Designing a minibinder against the protease Prp

A methionine on a beta strand, with small alanines nearby and a glutamate and an arginine to either side, marks this site on the ribosomal processing cysteine protease Prp of Mageeibacillus indolicus. The design set against it was a minibinder of 80 residues. All structures and effects on binding described here came from computational prediction and are presumably reasonable guesses, but none was measured.

Target sequence: MITVTFHSLAAESQLNGFSLVGHAGYAKPGQPDIVCAALTALSTGTIGTLQDILQVPIAYEVEDGNIACMVRTDGLDAGKLHDVDLILRSLQLAVQQIELSYGDEYVKIN

Starting binder: SSSSMSLTEVMKTAENLEEKYGQAVVITADEEGKISVYMGPKEDAENFSEEEGVKLSEEDEEILEELAESLEELYAENAQ

Folding the sequences together gives this model.
């Protein structure tokens, strides 16, 4: 199972990060796992959007069984904060669709 | 800079502390951009008094300082 967690500033009014931990276990051992692949594509695409398109400062990790990203928000204006929140909520919605499609035994949002 | 936590370890450590103390791990920066990490209420962070927060063990206070140091290093490593 992959556990997906979204992080927020103060009272969850502003998302600033996410983590994906574990493995879906959807595929047989030694076979490509399409659930893991979908979540990796969505999460790394989100990291690329934050870093290369929005160009906000981030920290991130992309490792087997561990994907994480955290946006440094202390220097961002309100427009950038809005865009960060929107991008991360878009990822949250996409992960919810994966959870619905495959079941919460493979993907679960905390 | 070499023995600091990974980002995933920072997030997991913060989550564990939040569960242990029933308060949020709050990440802030001073006027110079130096990161500080402390524990405070999730819903009223702007009205939070540090004296009203929970008392942490010495070990957990050191962990919060390590979180702040690790985050500074992680952001510096991934800077654009």
């Amino acid at each position: 199972m992959i556990t997906v967690t979204f992080h927020s500033l103060a009272a969850e009014s502003q998302l600033n990060g996410f983590s994906l931990v574990g493995h879906a276990g959807y595929a047989k051992p030694g076979q490509p796992d399409i659930v893991c692949a979908a979540l990796t594509a969505l999460s790394t695409g989100t990291i690329g959007t934050l870093q290369d398109i929005l160009q906000v400062p981030i920290a991130y990790e992309v490792e087997d069984g561990n994907i994480a990203c955290m946006v440094r928000t202390d220097g961002l204006d309100a427009g950038k904060l809005h865009d960060v929140d929107l991008i991360l909520r878009s990822l949250q919605l996409a992960v919810q669709q994966i959870e619905l499609s495959y079941g919460d035994e493979y993907v679960k949002i905390n | 800079s070499s023995s600091s936590m990974s980002l995933t370890e920072v997030m997991k450590t913060a989550e564990n502390l939040e569960e242990k103390y029933g308060q949020a791990v709050v990440i802030t920066a001073d006027e110079e951009g130096k990161i500080s990490v402390y524990m405070g209420p999730k819903e009223d962070a702007e009205n939070f008094s540090e004296e009203e927060g929970v008392k942490l063990s010495e070990e957990d206070e050191e962990i919060l300082e390590e979180l702040a140091e690790s985050l500074e290093e992680l952001y510096a490593e991934n800077a654009q």

In the starting model, Leu7, Thr8 and Met11 of the binder's first helix lay against the target's strands, with Met11 reaching that methionine, Met70. The binder's third helix contributed Tyr75 and Asn78, and its own strands met the target's Arg72 and Asp74. Each step made one edit to the parent, the best design up to that point.

The first step put phenylalanine in place of Glu46, and the binder was predicted to underperform the parent. Neither side chain at this second-helix position held a steady contact with the target. A backbone hydrogen bond between the binder's Lys42 and the target's Ala11 disappeared, but the contacts offered no firm explanation.

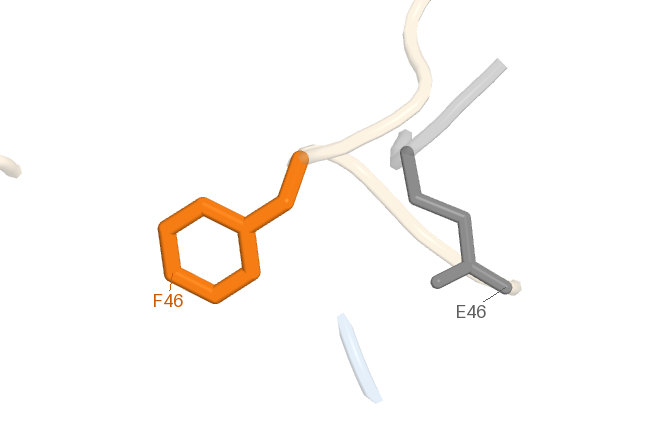
Phenylalanine in place of Glu46, with the old side chain gray and the new one orange; target residues, blue in these close-ups, are too distant to appear here. Each close-up shows one of several predicted models, with close polar atoms joined by dashes; the discussion ignores those that don't recur across predictions.

Carrying asparagine in place of Leu74, the binder was expected to bind like the parent. The leucine, in the third helix, had only grazed the target's Ala59, and the asparagine grazed Ala59 and Glu61. The binder's Tyr75 gained a hydrogen bond to the backbone of the target's Val71. So peripheral a position could apparently accept a polar group, though without benefit.

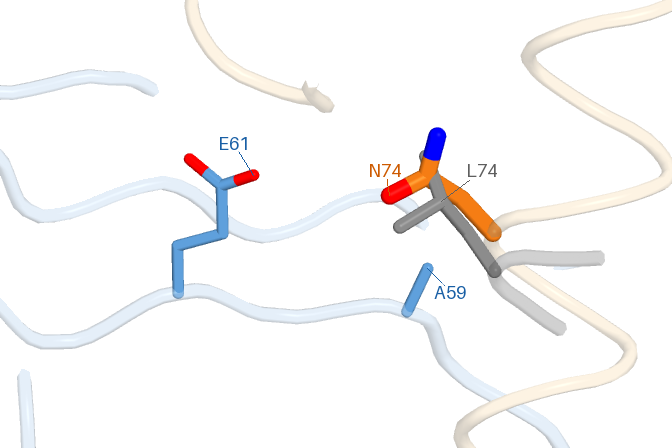
Asparagine in place of Leu74, beside the target's Ala59 and Glu61.

Lysine in place of Leu71 gave a predicted affinity that was severely compromised. This third-helix leucine had made only slight contact with the target's Met70, yet the variant could not be placed on the target with confidence. The leucine may have supported the binder's own hydrophobic packing behind the interface, where a charge would be costly.

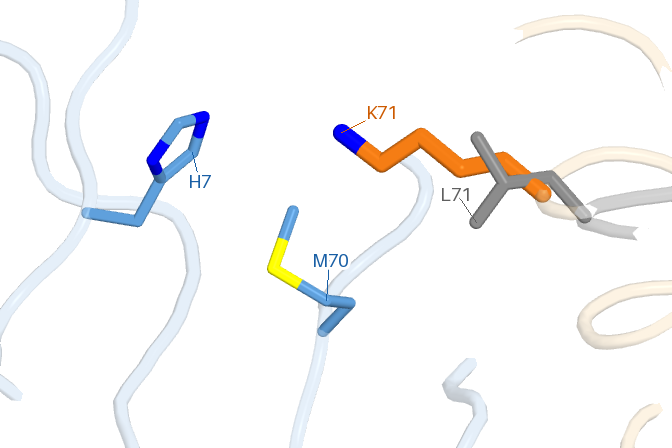
Lysine in place of Leu71, with the target's His7 and Met70.

With tyrosine in place of Leu7, the computed affinity fell sharply. The leucine had nestled against the target's Ala59, Tyr60, Glu61, Ala68 and Cys69, while its backbone hydrogen-bonded to Glu61. No reliable binding arrangement emerged for the tyrosine, suggesting that this patch was closely fitted to leucine's shape and chemistry.

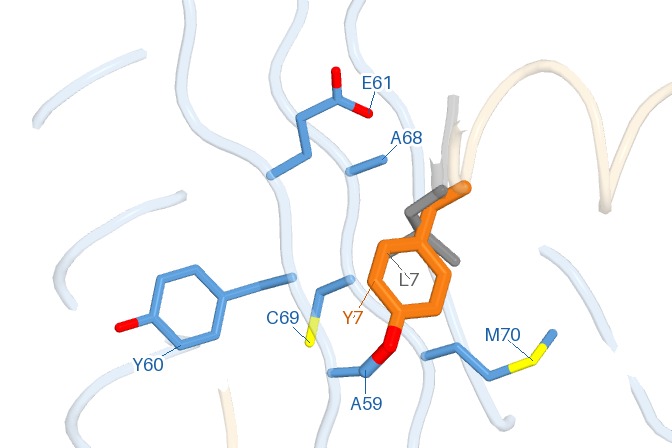
Tyrosine in place of Leu7, among the target's Ala59, Tyr60, Glu61, Ala68, Cys69 and Met70.

The binder with glutamate in place of Asn78 was predicted to match the parent. Late in the third helix, the asparagine had touched the target's Ala59 and Tyr60 and hydrogen-bonded to the Tyr60 backbone. Glutamate gave up that bond and rested on Ile58 and Tyr60, while the binder's Ala45 reached the target's Ala10. The bond seemed dispensable, or was offset by the new packing.

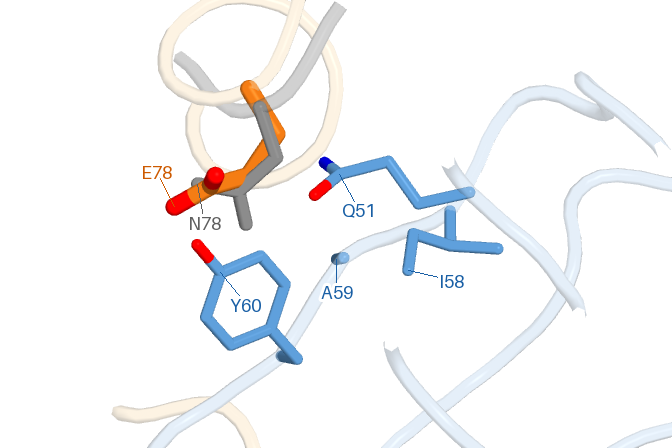
Glutamate in place of Asn78, with the target's Gln51, Ile58, Ala59 and Tyr60.

Carrying asparagine in place of Leu71, the binder was modelled as binding far worse than the parent. As with lysine, a light touch on the target's Met70 gave way to an uncertain placement of the whole binder. Since a short neutral side chain fared like a long charged one, the loss of hydrophobic character was the likelier common cause.

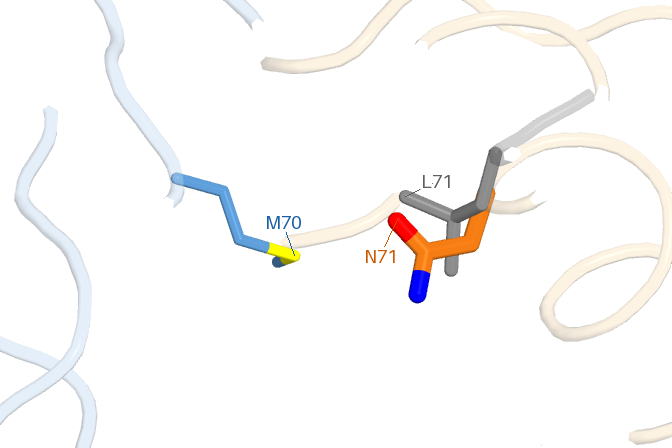
Asparagine in place of Leu71, near the target's Met70.

Asparagine in place of Leu7 left the expected affinity badly compromised, with no dependable model of the complex. Asparagine is near leucine in size and branches at the same carbon, so excess bulk was an unlikely cause. Its amide was probably ill suited to lying against the target's Ala59 and Ala68, whose methyl groups offer no hydrogen bonds.

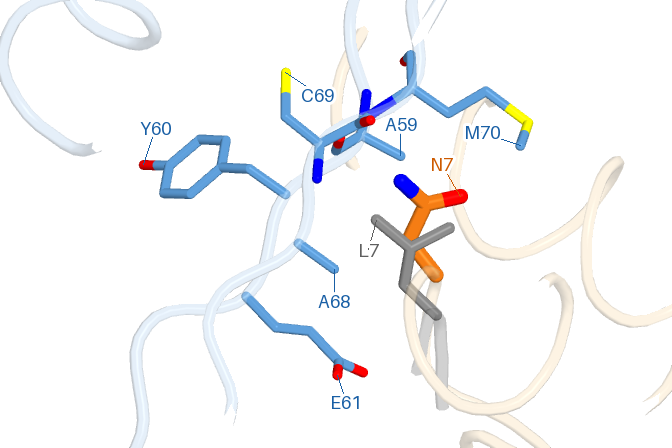
Asparagine in place of Leu7, overlaid at the target's Ala59, Tyr60, Glu61, Ala68, Cys69 and Met70.

With asparagine in place of Lys42, the predicted affinity held steady. This loop residue lost its backbone hydrogen bond to the target's Ala11 and formed no lasting contact in exchange. The bond evidently mattered little, which also made it a poor explanation for the first step.

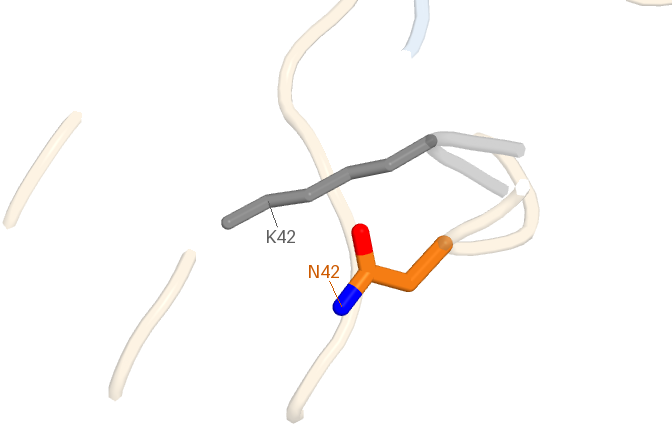
Asparagine in place of Lys42, with no target residue close enough to draw.

The binder with aspartate in place of Gln80 was computed to be on a par with the parent. Neither residue at the chain's end engaged the target consistently. The Lys42 bond lapsed again, as did the contact between the binder's Met11 and the target's Phe18, both without apparent cost.

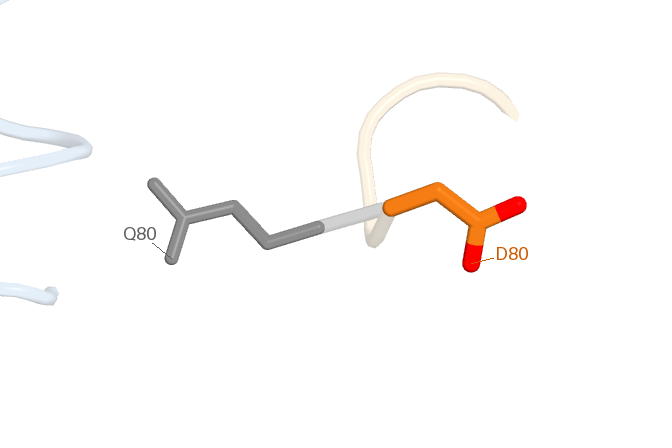
Aspartate in place of Gln80, with no target residue within range.

Carrying phenylalanine in place of Leu7, the binder was predicted to bind much more weakly than the parent. The leucine's fit along the target's Ala59 to Glu61 was replaced by no convincing arrangement. Phenylalanine lacks tyrosine's hydroxyl, so hydrophobicity alone was insufficient, and a broad, rigid ring probably could not fit the space.

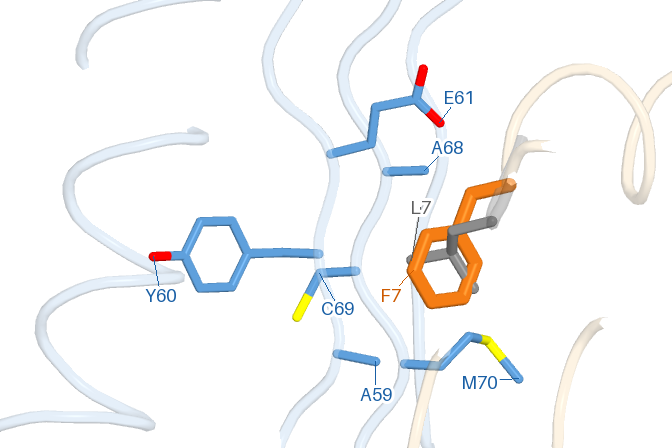
Phenylalanine in place of Leu7, among the target's Ala59, Tyr60, Glu61, Ala68, Cys69 and Met70.

Valine in place of Ile35 compromised the modelled affinity. From the binder's second strand, isoleucine had leaned on the target's Arg72, which valine, a carbon shorter, no longer steadily reached. The binder also lost contacts from Gly33 to Arg72, Ala29 to Asp74 and Tyr75 to Met70, although its Met11 picked up the target's Gly17. The shorter side chain may have loosened this flank.

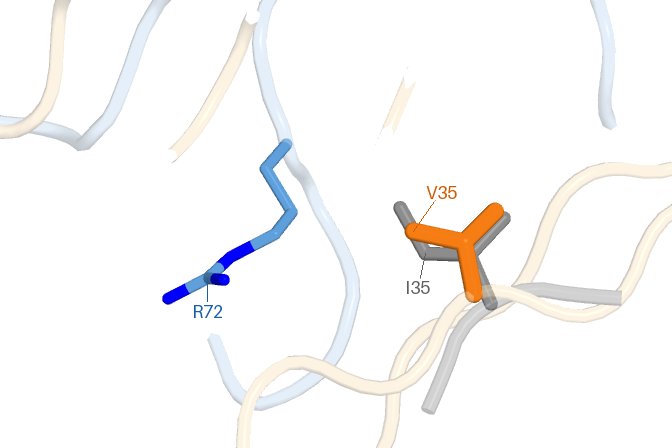
Valine in place of Ile35, beside the target's Arg72.

With histidine in place of Gln80, the expected affinity was essentially unchanged. Histidine brushed the target's Gln51, where glutamine had held no steady contact, and the binder's Met11 again left the target's Phe18. The terminus appeared to contribute little with any of the side chains tried.

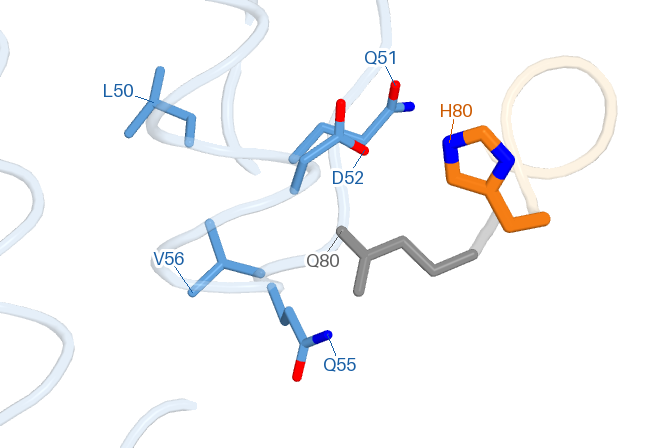
Histidine in place of Gln80, with the target's Leu50, Gln51, Asp52, Gln55 and Val56.

The binder with lysine in place of Leu7 was predicted to fall far short of the parent. Although the target's Glu61 offered a possible salt bridge, no trustworthy complex took the place of the leucine's packing. Together with tyrosine, asparagine and phenylalanine, this pointed to a site needing both a nonpolar side chain and a compact shape.

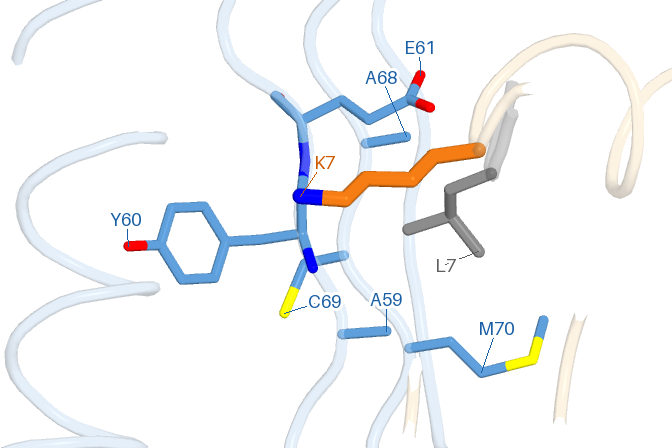
Lysine in place of Leu7, overlaid at the target's Ala59, Tyr60, Glu61, Ala68, Cys69 and Met70.

Carrying isoleucine in place of Leu74, the binder was expected to bind better than the parent, and it became the new parent. Isoleucine only skimmed the target's Ala59, as leucine had. Elsewhere, the binder's Met11 and Ala14 gained the target's Leu9 and its Val26 gained Ala11, while contacts from Met11 to Phe18, Ala29 to Asp74 and Gly33 to Arg72 were lost. The local contact did not explain the gain; isoleucine's different branching may have adjusted how the binder sat.

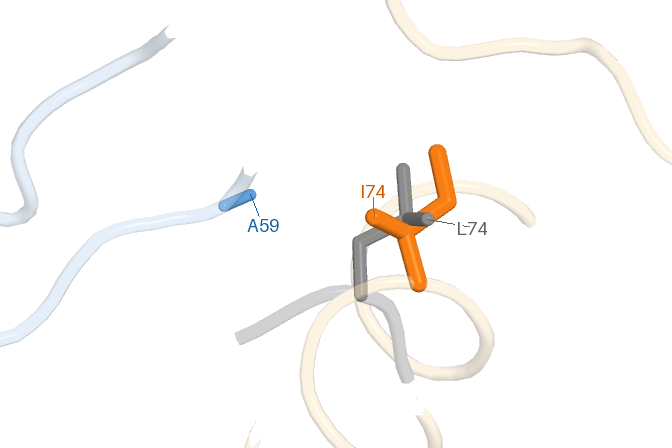
Isoleucine in place of Leu74, beside the target's Ala59.

Valine in place of Thr8 improved the predicted affinity, and this edit too was carried forward. The threonine had hydrogen-bonded to the target's Asn66, whereas valine, similar in shape but wholly nonpolar, settled against Ser19 and Val21. The binder's Met11 gained the target's Cys69, and its Glu18 and Ala24 engaged Ala10. Its Ala14 and Val26 contacts lapsed, along with a backbone bond from Ile27 to the target's Leu9. Nonpolar packing plausibly served better here than the hydroxyl's bond.

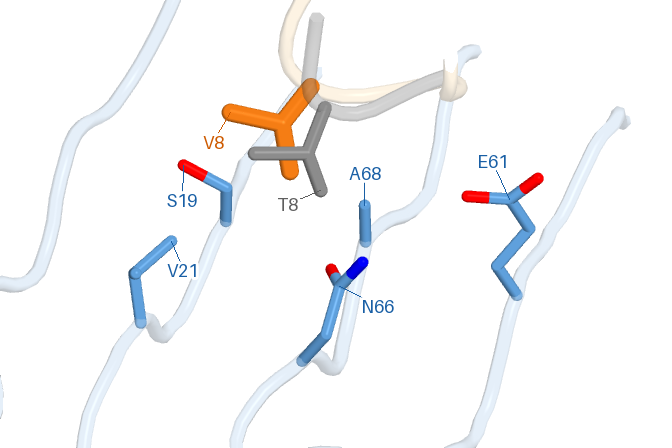
Valine in place of Thr8, with the target's Ser19, Val21, Glu61, Asn66 and Ala68.

With aspartate in place of Glu15, the computed affinity dropped steeply. This first-helix glutamate had hydrogen-bonded to the target's His7 and lain against both His7 and Leu9. Aspartate kept the charge and the bond but lost the packing. The binder's Met11 also left Leu9 and its Thr28 left the target's Asp74, while Ile74 moved closer to Ala59. Glutamate's extra methylene probably let it bond and pack at once, and aspartate is also less comfortable in a helix.

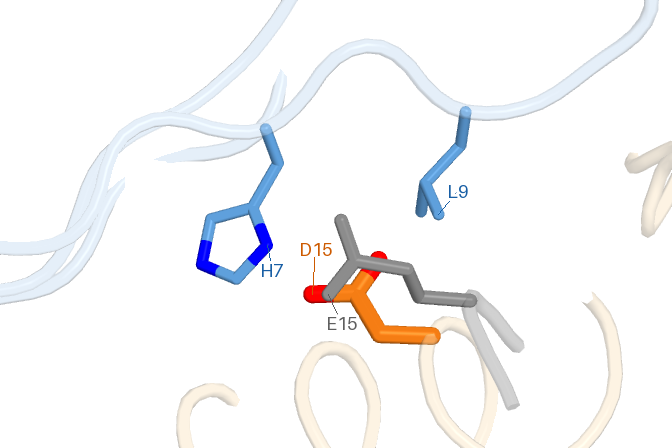
Aspartate in place of Glu15, with the target's His7 and Leu9.

The binder with valine in place of Ile27 was predicted to underperform the parent. Isoleucine had reached from the first strand to the target's Met70. With valine the binder shifted, and this residue instead packed against Leu9 and bonded to its backbone. The binder's Val8, Met11 and Val26 found contacts with the target's Glu61, Phe18 and Ala11 respectively, but Val8 left Ser19 and Val21, and Met11 left Leu9. The new backbone bonds apparently did not repay the lost packing.

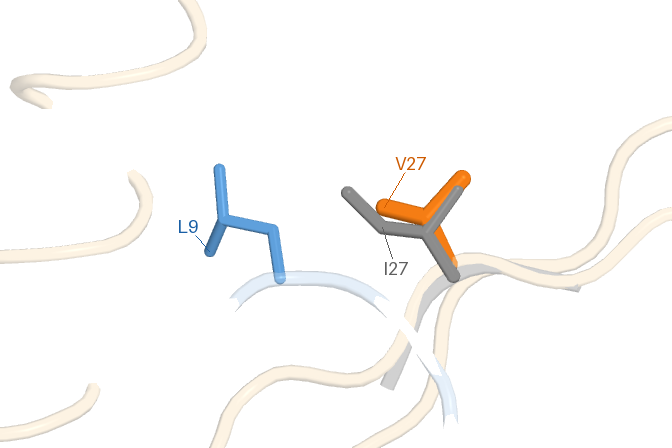
Valine in place of Ile27, overlaid near the target's Leu9.

Carrying phenylalanine in place of Glu46, now alongside Val8 and Ile74, the binder was modelled as binding worse than the parent. This time the ring reached the target's Leu81, where glutamate had no steady partner. The binder's Ile74 drew closer to the target's Ala59, but its Met11 lost Leu9. The edit was thus unfavorable whether or not the ring found a partner, for reasons the contacts left unclear.

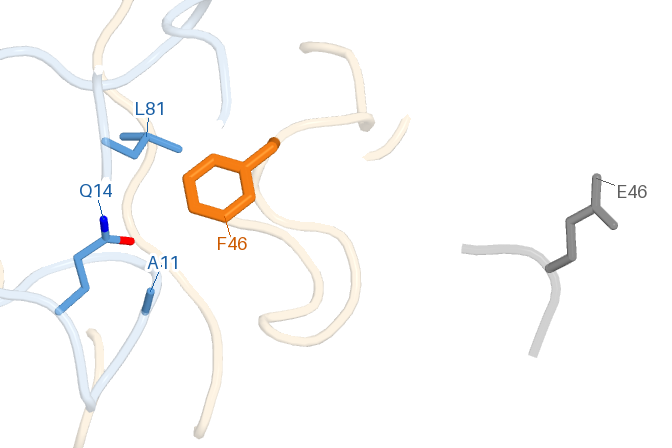
Phenylalanine in place of Glu46, with the target's Ala11, Gln14 and Leu81.

The best design overall combined valine in place of Thr8 with isoleucine in place of Leu74. It was predicted to bind far better than the starting binder, and its interface was modelled with confidence.

Final binder: SSSSMSLVEVMKTAENLEEKYGQAVVITADEEGKISVYMGPKEDAENFSEEEGVKLSEEDEEILEELAESLEEIYAENAQ

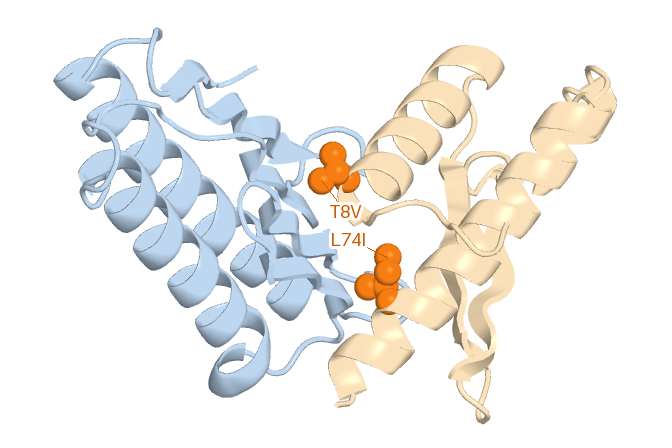
The whole final complex, with the target pale blue, the binder pale orange and the side chains that differ from the start as orange spheres.

On this target, the predictions favored a compact aliphatic core. The binder's Leu7 covered the patch around the target's Ala59 and Ala68, Val8 met Ser19 and Val21, and Leu71 and Ile27 lay against Met70. Isoleucine was preferred at binder position 74, probably through an indirect effect. Around this core, the models favored the full length of Glu15 for bonding to the target's His7 while covering Leu9. The binder's Met11, Glu18 and Tyr75 also carried contacts but were never varied, nor was Glu77, which sat close to the like charge of the target's Glu61.

Binder positions 42, 78 and 80 tolerated the polar replacements tried. The predictions argued against aromatic or polar residues at 7, polar or charged residues at 71, phenylalanine at 46, and shortening Glu15, Ile27 or Ile35, the last tested only in the starting design. Overall, they favored snug nonpolar packing over additional hydrogen bonds.